Shaping a minibinder against a Nisaea acetyltransferase

A protein surface that mixes oily patches with charges and backbone polar groups poses a chemical problem: a binder must cover the oil without leaving buried polar atoms unpartnered. Here the target is a GNAT family N-acetyltransferase from Nisaea, and the binder has 64 residues. Structures and outcomes alike come from computer prediction, so real binding may differ.

Target: MTAESPDVFVRPVSEDDAAEIVLLLNRIIDAKTYTAMNELMSVADQRHFIRTLPERAVYLAALDGQSGKLLGVQDCLPDKENGAHCDISTFVSLDVFRKGVGSALFERMIAYTSQFGYRQIRAVIRSTNMQALAFYRAAGFRLGRPSNGKTEAVYLLTD

Starting binder: MKKFYNEFFTSSDADYYYKSYEHLKDVVSEDPSVPQEEKDSVIEKYYLFKKMYENPELWDEFVQ

The two are predicted to dock like this:
Amino acid sequence: MTAESPDVFVRPVSEDDAAEIVLLLNRIIDAKTYTAMNELMSVADQRHFIRTLPERAVYLAALDGQSGKLLGVQDCLPDKENGAHCDISTFVSLDVFRKGVGSALFERMIAYTSQFGYRQIRAVIRSTNMQALAFYRAAGFRLGRPSNGKTEAVYLLTD
Amino acid sequence: MKKFYNEFFTSSDADYYYKSYEHLKDVVSEDPSVPQEEKDSVIEKYYLFKKMYENPELWDEFVQ
């Protein structure tokens, strides 16, 4: 058997998610840096970020269906210079194995970003981050050439 | 998108933190209900992550 995706469900982020989001972000970066969590992003700052998101922003949480544990988050923020574009960030727990969390997030993200009228979703990825590059390529993003240590990836939304 | 289960990725360099704190700096600067010490903390983090965004080697050292 392979796992079915009913073990993962996706919903909008709320301010009550802030503490778990901060823990997730720090664990993804480096397990050794849990003691530096306050230097990266505080819970208070994450709560404020959630509370003040622009109207066309989308911020989604993926949760474990059994435990309710936060497995990942994904956001799309409107581009400041072009309202037809948004910028995506994806963070998935290192503890989660073979549950399709990133795919579950992005399937819902496509629906929201299409409804908001975006034409393009852009990701900026550190060129050495092979797992993120593979995720965005598999999700249908077209990757550009690396430049200054970063790779841009673009997903075109259809009308 | 089905069958792609690679869950160990992030755009986890300074880009995320820089852009998050750029947003927060703008919001807290315009909100008189935010205490000054919180504004100062957000502004300090904004410049910290801006520096790492512009100098990826510093980010690599910071997260080790």
């Amino acid at each position: 058997m392979t796992a079915e995706s009913p073990d993962v469900f996706v919903r909008p982020v709320s301010e009550d998610d802030a503490a778990e989001i901060v823990l997730l972000l720090n664990r993804i970066i480096d397990a050794k840096t849990y003691t530096a969590m306050n230097e990266l992003m505080s819970v208070a700052d994450q709560r404020h970020f959630i509370r003040t998101l622009p109207e066309r922003a989308v911020y989604l949480a993926a949760l474990d269906g059994q435990s309710g544990k936060l497995l990942g988050v994904q956001d799309c923020l409107p581009d400041k210079e072009n309202g037809a574009h948004c910028d995506i960030s994806t963070f998935v727990s290192l503890d989660v194995f073979r549950k399709g969390v990133g795919s579950a997030l992005f399937e819902r993200m496509i629906a929201y970003t299409s409804q908001f009228g975006y034409r393009q979703i852009r990701a900026v990825i550190r060129s050495t981050n092979m797992q993120a590059l593979a995720f965005y390529r598999a999700a249908g993003f077209r990757l550009g050439r690396p430049s200054n240590g970063k790779t841009e990836a673009v997903y075109l939304l259809t009308d | 998108m089905k069958k792609f289960y690679n869950e160990f990725f992030t755009s986890s360099d300074a880009d995320y933190y820089y852009k998050s704190y750029e947003h927060l700096k703008d919001v807290v600067s315009e909100d008189p209900s935010v205490p000054q010490e919180e504004k100062d903390s957000v502004i300090e983090k904004y410049y910290l992550f801006k520096k790492m965004y512009e100098n990826p080697e510093l980010w690599d050292e910071f997260v080790q």

Each mutant is compared with the parent sequence, the best design so far. Swapped residues belong to the binder, and the partners they touch belong to the target.

Binder Thr10 rests on Phe91, Asp13 meets Arg126 and Lys150, and Tyr21 touches Met41 and hydrogen-bonds to Asp45. Would T10H+D13S+Y21L make a poorer binder?

Result: Yes, it is predicted to be poorer, with no reliable placement. Removing polar partners for Lys150 and Asp45 may contribute.

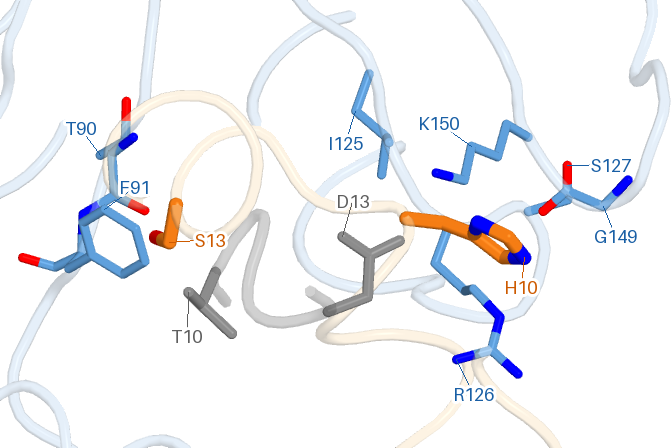
T10H and D13S overlaid on the parent pose near target Phe91, Arg126 and Lys150, with old side chains gray, new ones orange and target residues blue. Here and below, any dashes link polar atoms that lie close in one sampled model; a bond that most other predictions lack is treated as absent in the text.

Binder Glu7 grazes Val92, Ser93 and Val96, Val27 contacts Thr52, and Lys45 bonds to Asp45 and the Asn38 backbone. Which way does E7D+V27I+K45Y move binding?

Result: Downward, in the prediction. The pose is uncertain, so the lost lysine charge is only a suspect.

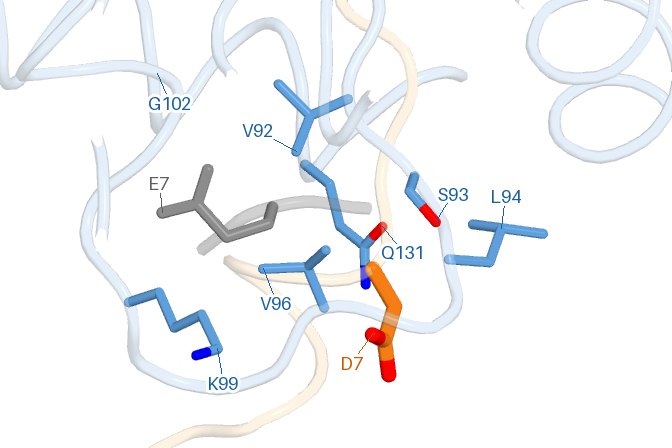
E7D overlaid on the parent pose near target Val92, Ser93 and Val96.

Binder Ser20, in the first helix, hardly reaches Met41 and Phe49. What is the consequence of S20V?

Result: Greatly enhanced predicted binding, and this becomes the parent sequence. Valine nestles against both residues, probably because branched hydrocarbon suits this oily patch better than a hydroxyl. Binder Ser11 also gains a hydrogen bond to the target's Thr90 backbone.

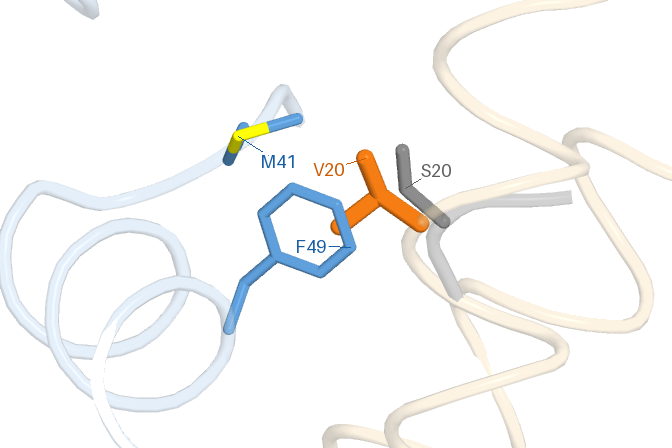
S20V beside target Met41 and Phe49.

Binder Asp13 touches Arg126 and Glu38 skims His48, while Lys19 pairs with Asp75, touches Leu77 and hydrogen-bonds to Ser89 and the Asp87 backbone. Does D13N+K19E+E38S enhance affinity?

Result: No, computed affinity is diminished. Asn13 touches Ile28, Ser38 has no lasting partner, and Glu19 brings negative charge beside Asp75, a likely source of repulsion.

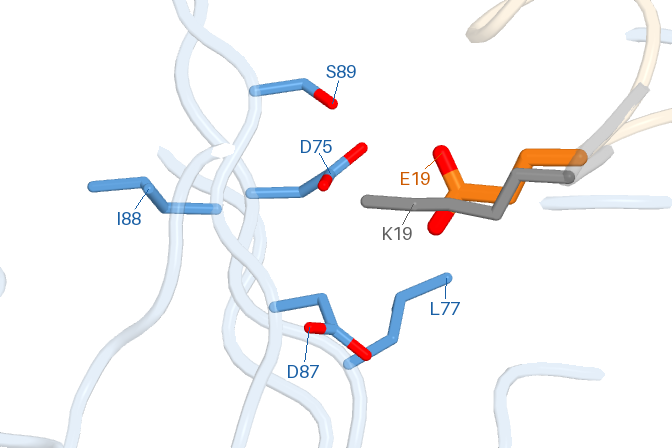
K19E near target Asp75, Leu77 and Ser89.

Binder Lys19 has those same partners, and Asp60 forms a salt bridge with Arg126. Does K19Y+D60S raise, lower or preserve binding?

Result: It lowers modelled binding. Neither replacement holds a contact, and the binder shifts, plausibly because two charge pairs disappear.

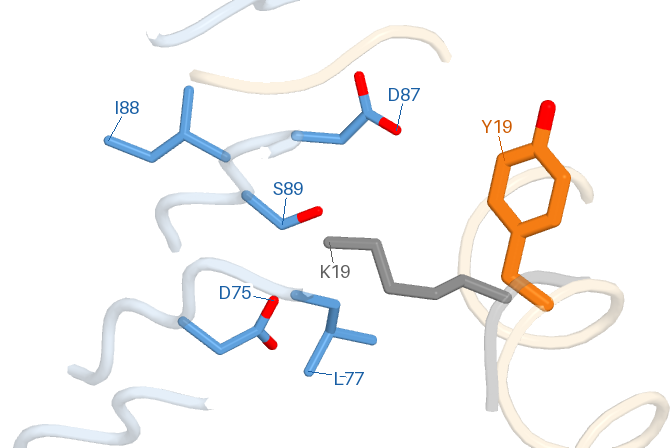
K19Y near target Asp75, Asp87 and Ser89.

Binder Tyr5 now has no stable partner, while Asp15 pairs with Lys150. Does Y5F+D15Y raise binding?

Result: It does in the prediction, and both swaps are kept. Phe5 stays unengaged, but Tyr15 covers Val124 and hydrogen-bonds to Asp87 and Arg122. A ring with a polar tip seems suited to this mixed surface, even though binder Lys19 loses contacts.

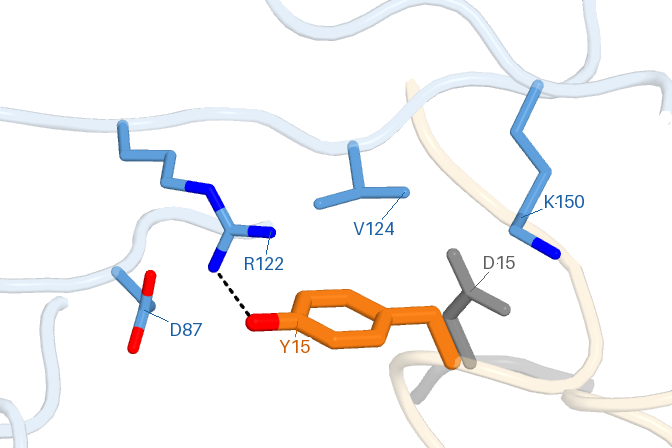
D15Y among target Asp87, Arg122, Val124 and Lys150.

Binder Tyr53 lies against Lys150 and bonds to it through its backbone. Would Y53W weaken binding?

Result: No, predicted binding is about as good, and the parent stays. Tryptophan adds Val124, but binder Tyr15 loses its bond to target Asp87, so gains and losses may cancel.

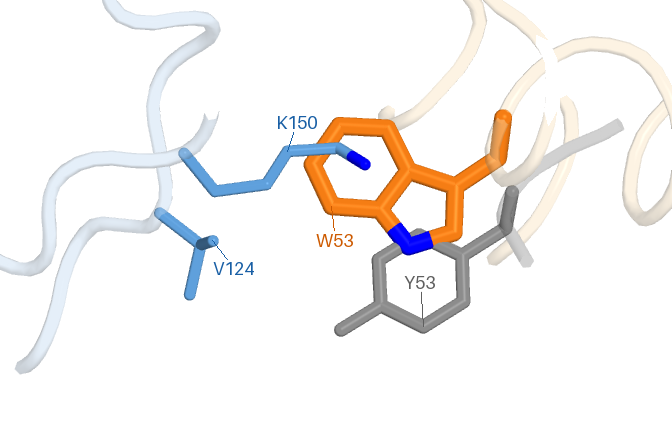
Y53W beside target Val124 and Lys150.

The binder's terminal Gln64 brushes Asp30. In which direction does Q64R move binding?

Result: No real change is predicted, and the swap is set aside. Arginine also just brushes Asp30, forming no salt bridge.

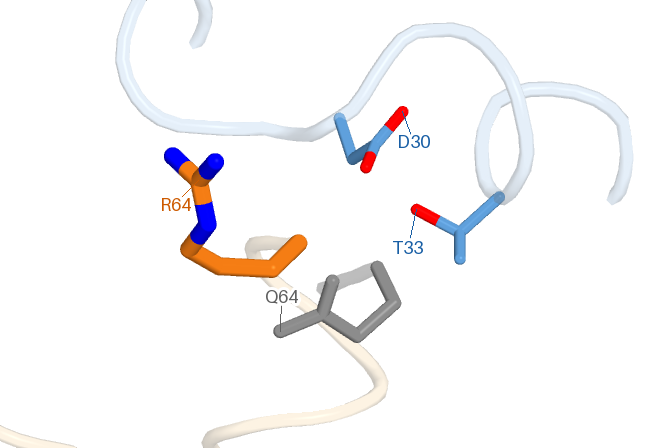
Q64R near target Asp30 and Thr33.

Binder Leu24 sits against Asp45, His48 and Phe49, and Tyr53 against Lys150. What does L24Y+Y53S do to binding?

Result: Predicted binding is sharply reduced, and no dependable pose emerges. Tyrosine may crowd the target helix, while serine may leave too little against Lys150.

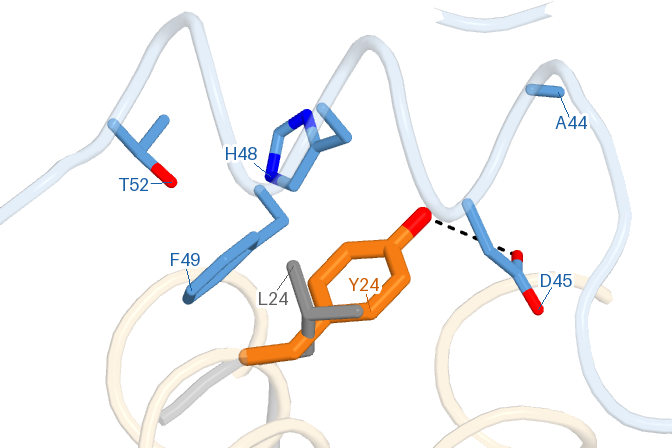
L24Y overlaid on the parent pose near target Asp45, His48 and Phe49.

Binder Asn6 grazes Asp95, while Pro56 touches Arg126 and bonds to it through its backbone. Does N6D+P56Y improve affinity?

Result: No, expected affinity is comparable, and the parent stays. Asp6 pairs with Arg98 and Tyr56 touches Arg126 and Lys150, but contacts lost by binder Asp13, Tyr15 and Glu22 may offset this.

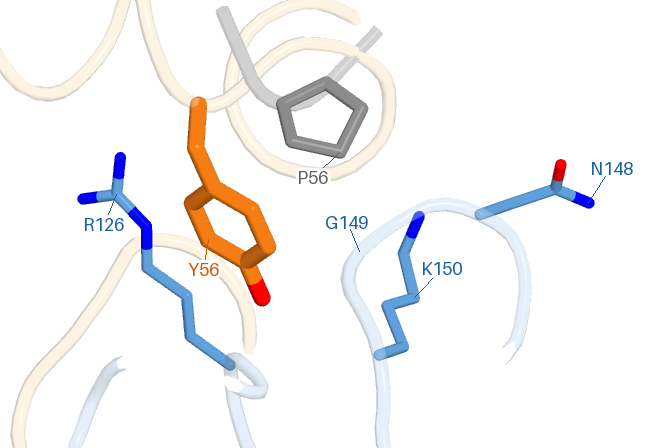
P56Y near target Arg126 and Lys150.

Binder Ser12 skims Thr90 and Phe91, Phe62 contacts Met37 and Leu40, and Gln64 brushes Asp30. Does S12D+F62L+Q64R raise, lower or preserve binding?

Result: It raises computed binding, and all three carry forward. Asp12 lies along Val124, Ile125 and Arg126, bonding backbone to backbone with Val124, and Leu62 meets Tyr34. Arg64 remains peripheral and was neutral alone, so the other two probably matter more.

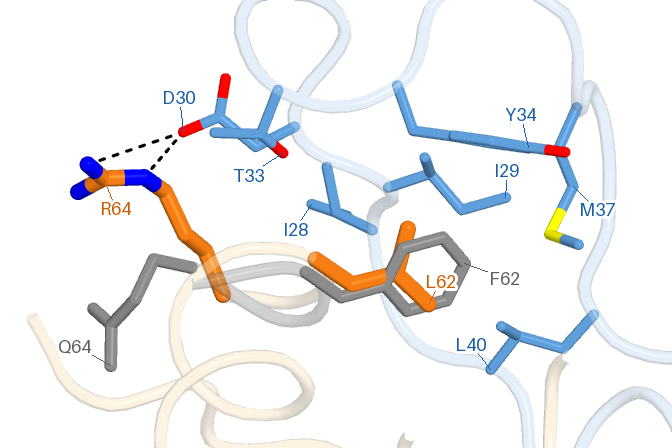
F62L and Q64R near target Asp30, Tyr34, Met37 and Leu40.

Binder Phe8 touches Leu94 and Gln131, and Tyr53 still adjoins Lys150. Does F8L+Y53W raise binding?

Result: It doesn't; predicted binding falls. Leu8 contacts Ser93, Leu94 and Gln131, and Trp53 adds Val124, but binder Tyr15 loses both hydrogen bonds. Y53W alone was neutral in an earlier parent, suggesting that F8L or the combination is responsible.

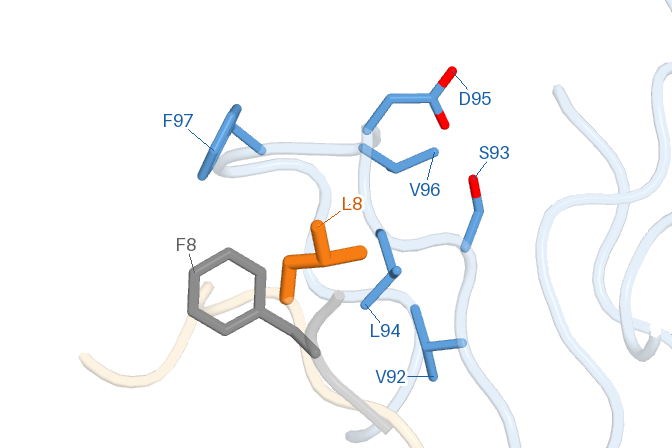
F8L near target Ser93 and Leu94, with the old binder overlaid on the new pose.

Binder Asn6 now lacks a regular partner, while Tyr21 touches Met41 and hydrogen-bonds to Asp45. Would N6F+Y21H make a poorer binder?

Result: Yes, far poorer in the prediction. Phe6 finds Ala138, and His21 keeps Met41 but loses Asp45. Tyrosine's longer reach may matter, consistent with the earlier mutant carrying Leu21.

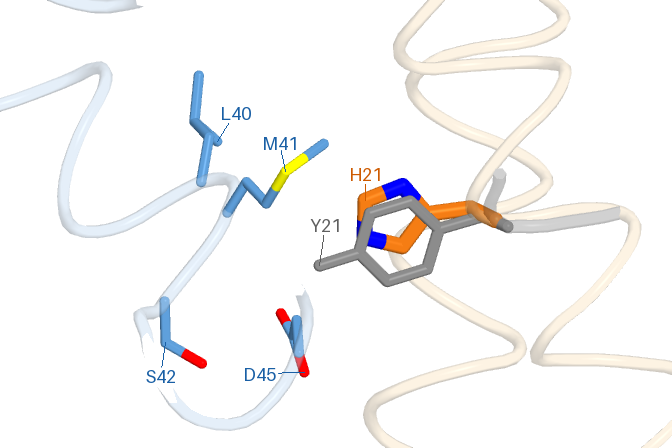
Y21H beside target Met41 and Asp45.

Binder Thr10 now pairs backbones with Thr90 and touches Phe135, while Lys19 only skims Leu77 and Asp87. Which way does T10Y+K19R move binding?

Result: Upward, as modelled, giving a new parent sequence. Tyr10 keeps those contacts and adds Val92 and Ala132. Arg19 pairs with Asp75, touches Leu77 and hydrogen-bonds to Ser89. Fuller hydrophobic coverage and a restored salt bridge could both help.

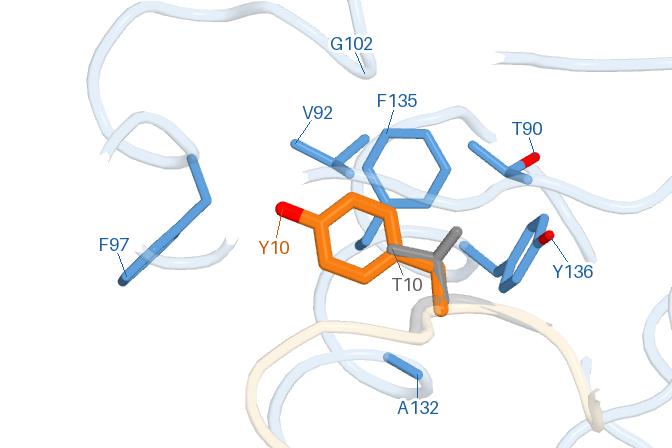
T10Y among target Thr90, Val92, Ala132 and Phe135.

Binder Met52 grazes Tyr34, while Leu62 rests on Tyr34 and pairs backbones with Asp30. What follows from M52H+L62I?

Result: Greatly reduced predicted binding. His52 holds no contact, and Ile62 loses the backbone bond and snug fit, perhaps because it branches closer to the main chain.

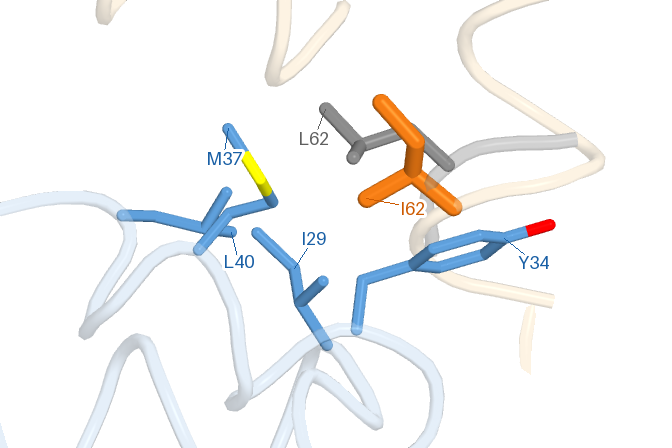
L62I near target Tyr34, Met37 and Leu40.

Binder Phe49 contacts Leu40, and Leu62 again holds Asp30 and Tyr34. Does F49I+L62Y enhance affinity?

Result: No, predicted affinity is diminished. Ile49 retains Leu40, but Tyr62 trades both partners for Ala36, suggesting a ring fits less well here.

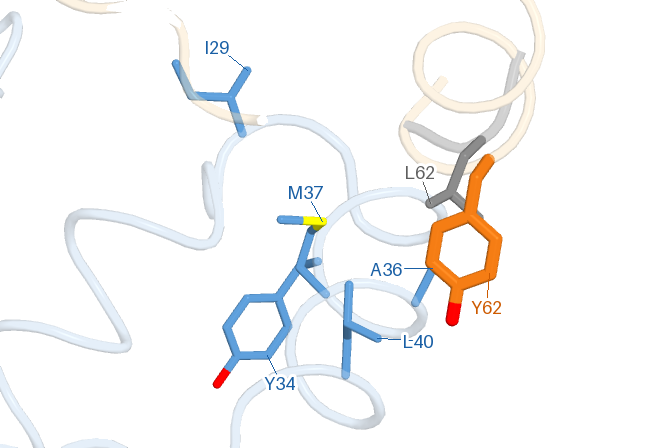
L62Y near target Tyr34 and Ala36.

Binder Ser11 lies along Ser89, Thr90 and Phe91, hydrogen-bonding to Tyr136 and the Thr90 backbone. Tyr53 adjoins Lys150, and Leu62 holds Asp30 and Tyr34. Does S11K+Y53W+L62V raise, lower or preserve binding?

Result: It lowers expected binding. Lys11 merely grazes Leu94, and binder Asp12 loses its bond to target Val124. Trp53 adds Val124 and Ile125, while Val62 keeps Asp30 but loses Tyr34. Lysine is probably too long for serine's niche, though no swap can be blamed alone.

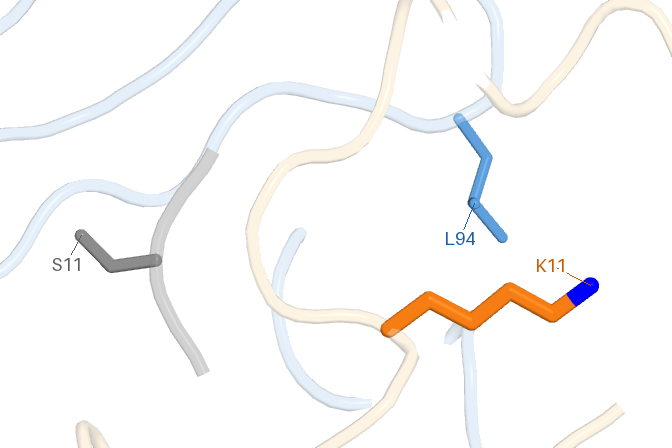
S11K near target Leu94, with the old binder overlaid on the new pose.

The best design carries Y5F+T10Y+S12D+D15Y+K19R+S20V+F62L+Q64R. It is predicted to bind far better than the start, with a confidently modelled interface.

Final binder: MKKFFNEFFYSDDAYYYYRVYEHLKDVVSEDPSVPQEEKDSVIEKYYLFKKMYENPELWDELVR

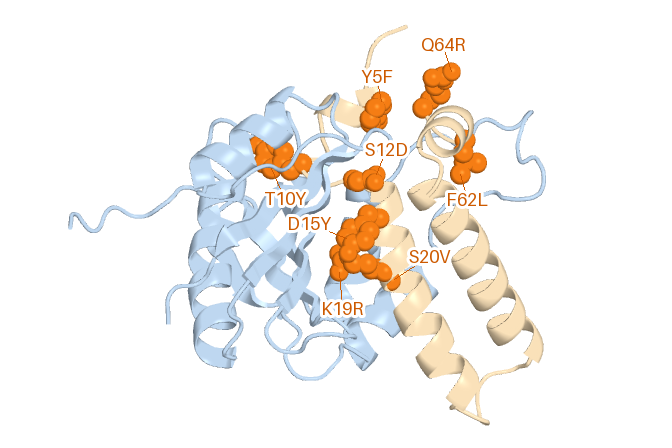
The final complex, with the target pale blue, the binder pale orange and changed side chains as orange spheres.

What does this target want? The predictions favor hydrophobic cover for its Met41 and Phe49, with binder Val20 the only gain traced to a single swap, flanked by Tyr21 and Leu24. They favor a binder loop that pairs backbones with target Thr90, Val92 and Val124, carrying aromatic Phe8 and Tyr10, small polar Ser11, and Asp12. In the binder's first helix, Tyr15 and Tyr16 supply rings with hydrogen-bonding tips, and Arg19 supplies positive charge for target Asp75. Leucine at binder position 62 suits target Tyr34.

On the evidence of combined swaps, the predictions disfavor an acid or ring at binder position 19, bulk at 11 or 24, and replacing Tyr21 or Leu62. Extra contacts at 53 or 56 bring no predicted gain when others are lost in exchange.